# Changing a minibinder against a Corynebacterium alpha/beta hydrolase

The binder covers a mixed surface on its target, an alpha/beta hydrolase family protein from Corynebacterium. One part is a largely helical stretch bearing leucine, valine and phenylalanine side chains. Another is more polar, with serine, histidine and arginine.

Target sequence: MPSLLGLVPRLLPRPRATSDGDRVVVLLHGTGSEPGVFHKLARALRAHDIRPLALAYGRRGTEDLDRSVEDIERQLLQIEAPTFDIVGHSLGGLLALRLAHRPALRGRIGTIVGLGAAWRGVPDHGSHRLTKKVLGESFVQVKTAEPFPAEVPEGVTIVSIVSDADKVVPSWSSRLGHVIELTGVSHSRLLHEVPVVLASLGVRARP

Starting binder, 73 residues: MELYAAVYIDGDYLVVFARDADGNTSTLFADLEKDDPSAFFEFLADYSDGLDSADLQEMILIELFKVLDQVPD

All structures and binding outcomes here are computed by a model, not measured. Each mutant is made from the best design so far and compared with it.

## L51D and A54D

On binder helix 2, L51 rests against target R189 and H192, while A54 only grazes target S188 and R189. What happens when both become aspartate?

Result: The pair is predicted to be harmless but no gain, and it is not kept. D51 makes a backbone hydrogen bond to target R189, and D54 lies against S188 and R189 and hydrogen-bonds to H192. Binder E58 gains a bond to the target's K167 backbone but loses those to S186 and the S188 backbone, so gains and losses may cancel.

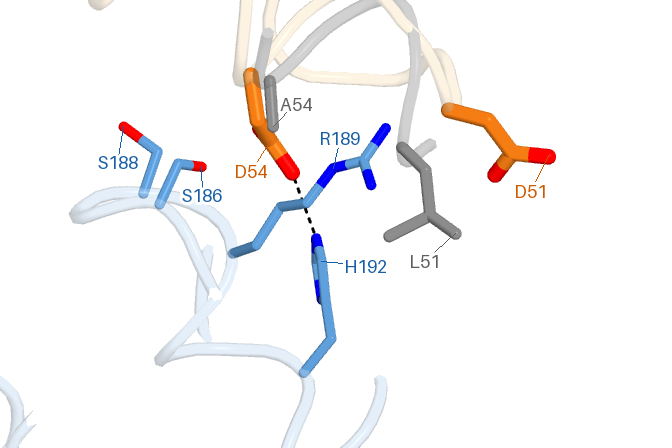
L51D and A54D near target S186, S188, R189 and H192, with old side chains gray, new ones orange and target residues blue. Each close-up shows one of several predicted models, with close polar atoms joined by dashes; some don't hold up in repeat predictions, and the text doesn't count them.

## E58K

Binder E58, on helix 2, hydrogen-bonds to target S186 and the backbone of H187 and S188, but sits near the like charge of target D166. How does a positive lysine fare here?

Result: The mutant is predicted to bind far more weakly and is dropped. The model cannot place it reliably. Lysine cannot accept hydrogen bonds as a carboxylate does, which probably outweighs any attraction to D166.

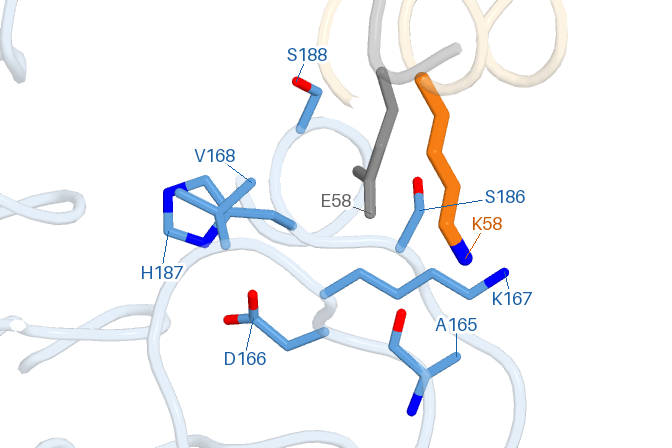
E58K laid onto the earlier design's pose, near target D166, S186, H187 and S188.

## I9M and L68H

Binder I9, on strand 1, brushes target L130. Binder L68, on helix 2, leans on L130 and shares a backbone hydrogen bond with target S127. What do methionine and histidine do in their places?

Result: Together they are predicted to be very harmful, leaving no dependable binding arrangement, and neither is kept. A polar histidine may suit the greasy L130 poorly, but the two effects cannot be separated.

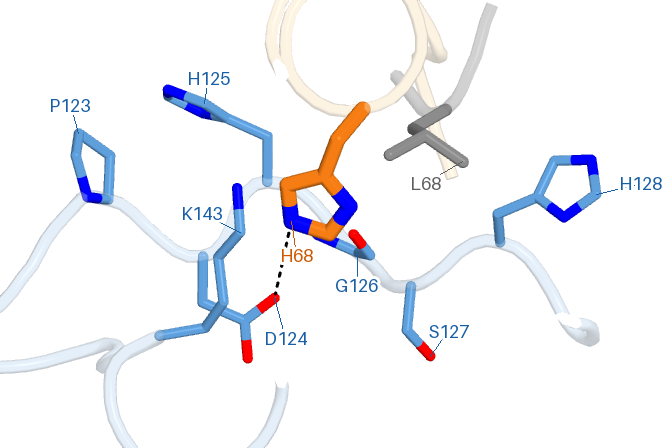
L68H with target H125, G126, S127, H128 and K143.

## L51M and F65K

Binder L51 touches target R189 and H192, and F65, further along helix 2, sits against target F139 and V168. What follows from methionine at 51 and lysine at 65?

Result: Much weaker binding is predicted, so the starting design stays. M51 hardly reaches R189 and H192, and K65 holds no lasting contact with the target. Replacing a ring with a charge at a hydrophobic patch is the likelier cause, though this pair does not isolate it.

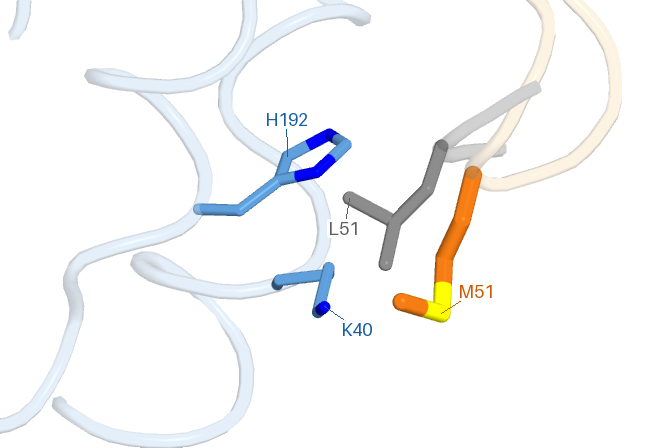
L51M near target K40 and H192, with the old binder laid onto the new pose.

## E58D

Binder E58 bonds to the target's S186 to S188 segment while lying close to D166. What if it keeps its charge but is one carbon shorter?

Result: This mutant is predicted to bind more tightly and becomes the best design so far. D58 keeps the bonds to S186 and the backbone of H187 and S188, adds one to the S188 side chain, and no longer lies close to D166. Binder D55 also gains a bond to S186. The shorter acid seems to fit these hydrogen-bond donors with less repulsion.

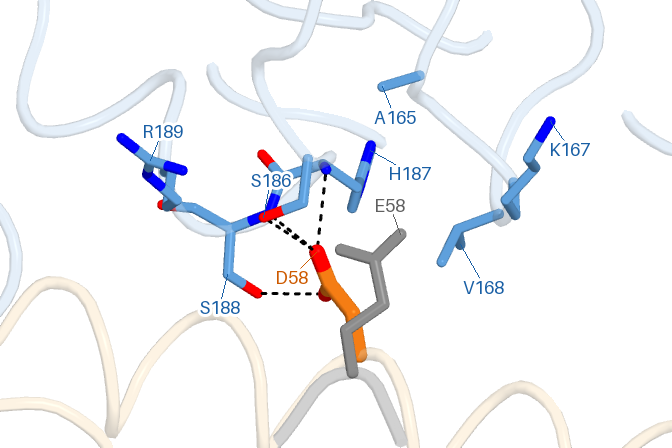
E58D with target S186, H187, S188 and R189.

## F65Y

The ring of binder F65 meets target F139 and V168. What does tyrosine's added hydroxyl do?

Result: The change is predicted to be harmful and is left behind. Y65 touches the same residues, so the contacts do not explain the loss. One possibility is that a polar group is costly in these nonpolar surroundings.

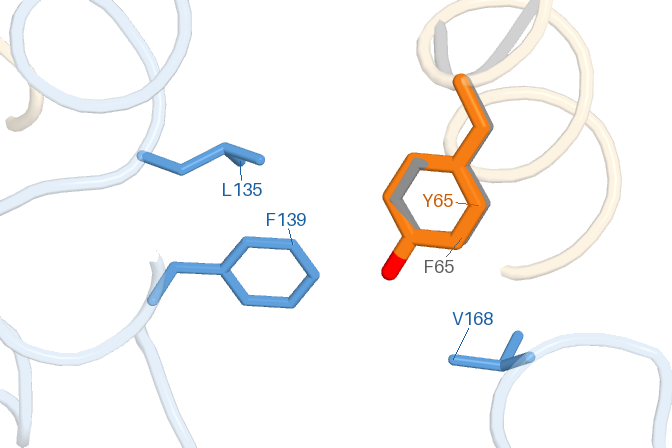
F65Y with target L135, F139 and V168.

## L68I

Binder L68 contacts target L130 and bonds, backbone to backbone, with S127. Does its isomer isoleucine behave differently?

Result: Tighter binding is predicted, and L68I joins E58D in the best design so far. I68 retains both interactions and also nestles against target G126. Branching nearer the backbone may fill this spot more closely while keeping it hydrophobic.

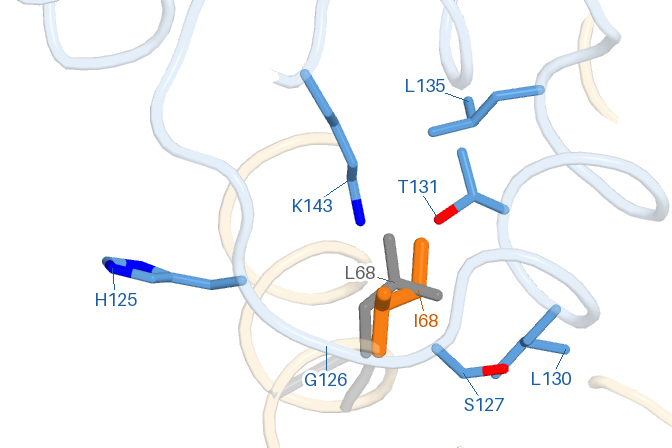
L68I with target G126, S127 and L130.

## L32Q

Binder L32, in a loop, lies against target L130 and makes a backbone hydrogen bond to K133. How does a polar glutamine compare?

Result: The mutant is predicted to bind far more weakly and is discarded. With no trustworthy placement, its contacts cannot be read. Glutamine could make the same backbone bond, so the likely loss is leucine's hydrophobic bulk, whether against the target or in shaping the binder's loop.

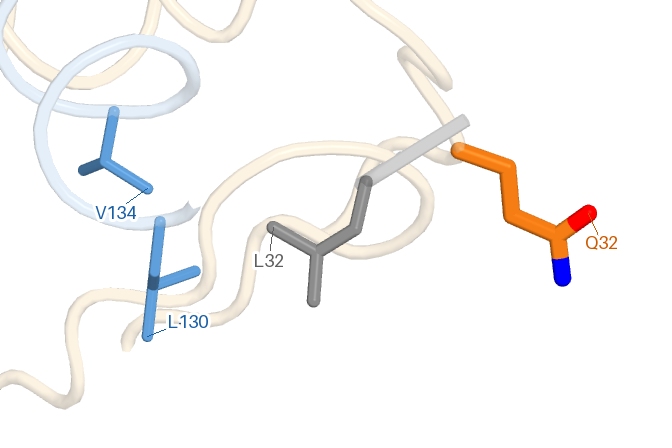
L32Q laid onto the earlier design's pose, near target L130 and V134.

## G50H

Binder G50, in the loop before helix 2, has only glancing contact with target H192. What comes of giving it a histidine side chain?

Result: Predicted binding is about the same, and glycine stays. H50 still only skims H192, which suggests that this position lies at the rim of the interface.

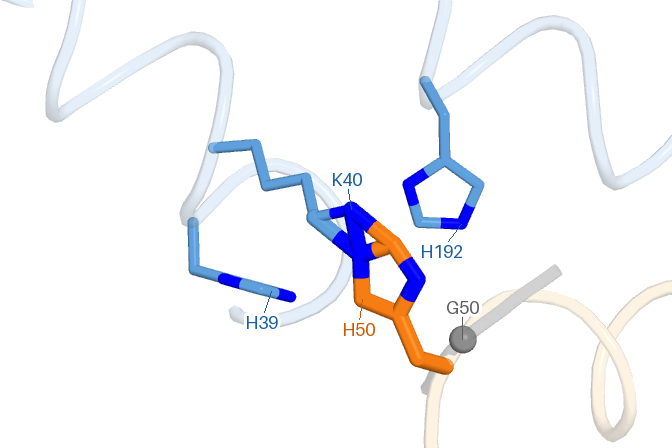
G50H with target H39, K40 and H192.

## L51D and F65W

Binder L51 lies against target R189 and H192, and F65 against target F139 and V168. What is the effect of an acid at 51 with a larger ring at 65?

Result: The pair is predicted to bind more weakly and is not carried forward. D51 forms a salt bridge with R189 and a hydrogen bond to H192, while W65 keeps phenylalanine's partners, so the contacts show no clear cause. Because L51D was part of a neutral pair earlier, suspicion falls on tryptophan's bulk, without proof.

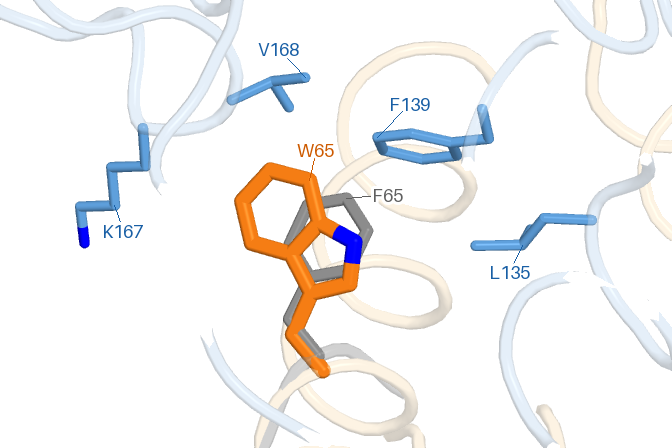
F65W with target L135, F139, K167 and V168.

## D49S

Binder D49, in a loop, hydrogen-bonds to target H39. What happens with the smaller, uncharged serine?

Result: The change is predicted to be harmless, but it offers no advantage and is not adopted. S49 loses the bond and scarcely reaches H39, so that bond probably contributes little.

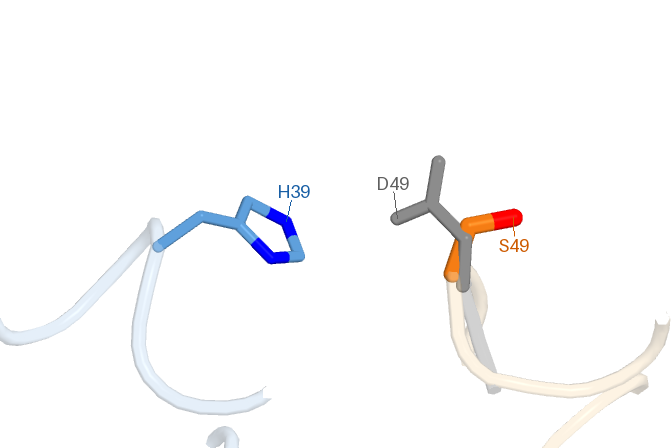
D49S with target H39.

## L32E and L51S

Binder L32 touches target L130 and bonds through its backbone to K133, while L51 touches target R189 and H192. How do glutamate and serine fare in place of these leucines?

Result: The model predicts far weaker binding and finds no reliable way to seat the binder, so both leucines stay. L32Q alone had a similar effect, which points toward position 32, although L51S may contribute.

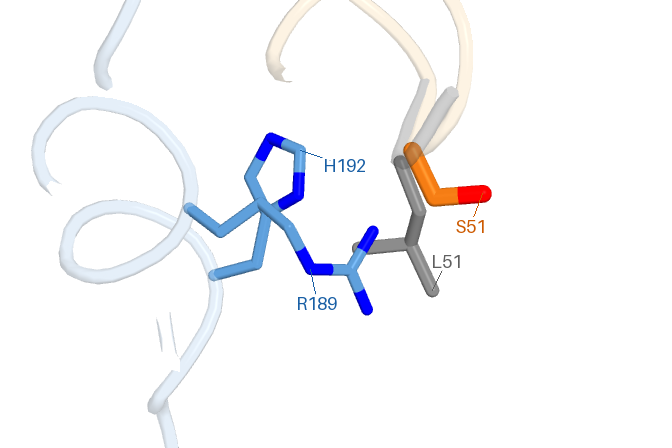
L51S with target R189 and H192.

## A30F and E42D

Neither binder A30, on strand 3, nor E42, on helix 1, is in steady contact with the target. What do a large ring at 30 and a shorter acid at 42 do?

Result: The pair is predicted to be helpful, and both changes enter the best design so far. F30 settles against target K133 and V134, and D42 forms a salt bridge with target R60. Either or both could account for the gain.

Nearby contacts shift too. The backbones of binder E33 and D35 now bond to K133, and binder P37 touches it. In exchange, D35 loses its salt bridge with K133, and binder L32 leaves target L130. That contact alone is therefore unlikely to explain the sensitivity of position 32.

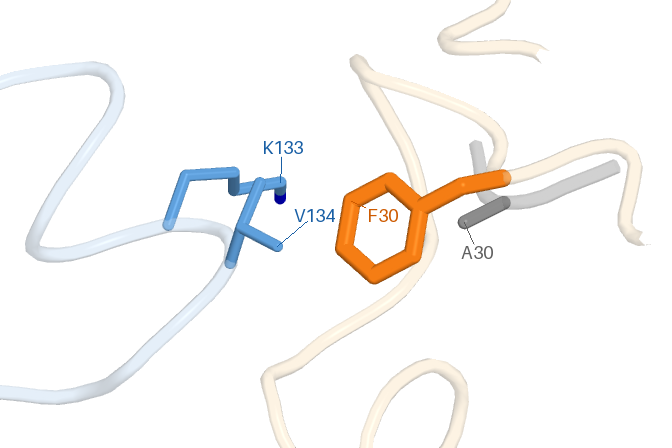
A30F with target K133 and V134.

## I68Q

Binder I68 fits against target G126, S127 and L130, and shares a backbone bond with S127. What does glutamine do here?

Result: This change is predicted to be very harmful and is rejected. The model settles on no convincing complex. As with the mutant containing L68H, a polar side chain probably cannot replace the hydrophobic contact with L130.

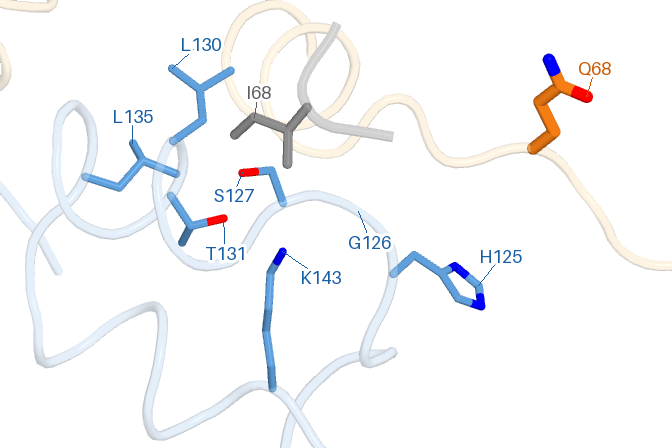
I68Q laid onto the earlier design's pose, near target G126, S127 and L130.

## I62L

Binder I62, on helix 2, rests against target K167. Does moving its branch to make leucine matter?

Result: Binding is predicted to be essentially unchanged, and isoleucine stays. L62 also rests against K167, a flexible side chain that may accommodate either shape.

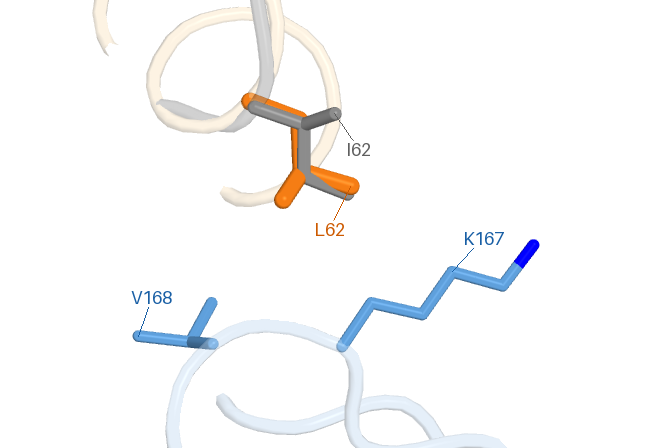
I62L with target K167 and V168.

## The final design

The best design overall carries A30F, E42D, E58D and L68I. It is predicted to bind far more tightly than the start, and the model is confident of its interface.

Final sequence: MELYAAVYIDGDYLVVFARDADGNTSTLFFDLEKDDPSAFFDFLADYSDGLDSADLQDMILIELFKVIDQVPD

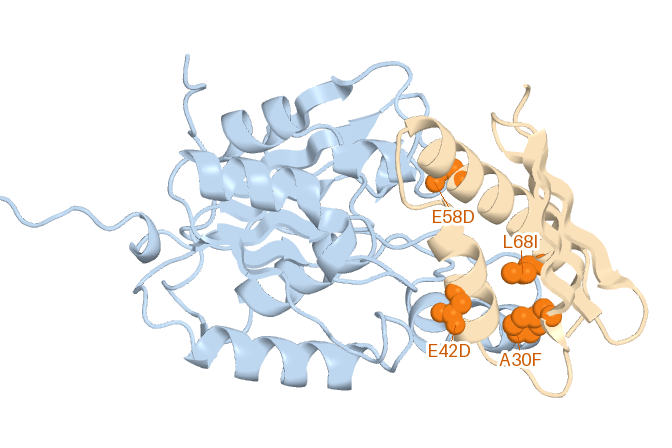
The whole final complex, with the target pale blue, the binder pale orange and the side chains that differ from the start as orange spheres.

## What this target wants from a binder

The predictions favor hydrophobic cover over target L130, V134, L135, F139 and V168. Binder position 65 does best with phenylalanine and 68 with isoleucine, and 32 is best left as leucine. Binder L14, P37, F40, F41, L64 and V71 also cover this surface, although no mutant tests them.

On the polar side, they favor a short acid at binder position 58, accepting hydrogen bonds from target S186 to S188, with the untested binder D55 pairing with target R189. Phenylalanine at 30 and aspartate at 42 are favored together, extending contact with target K133, V134 and R60.

Binder positions 49, 50 and 62 tolerate the changes tried, as do 51 and 54 when both become aspartate. The predictions argue against lysine at 58, polar side chains at 32 or 68, and tyrosine at 65. Lysine and tryptophan at 65 also look unfavorable, though each appears only alongside another change.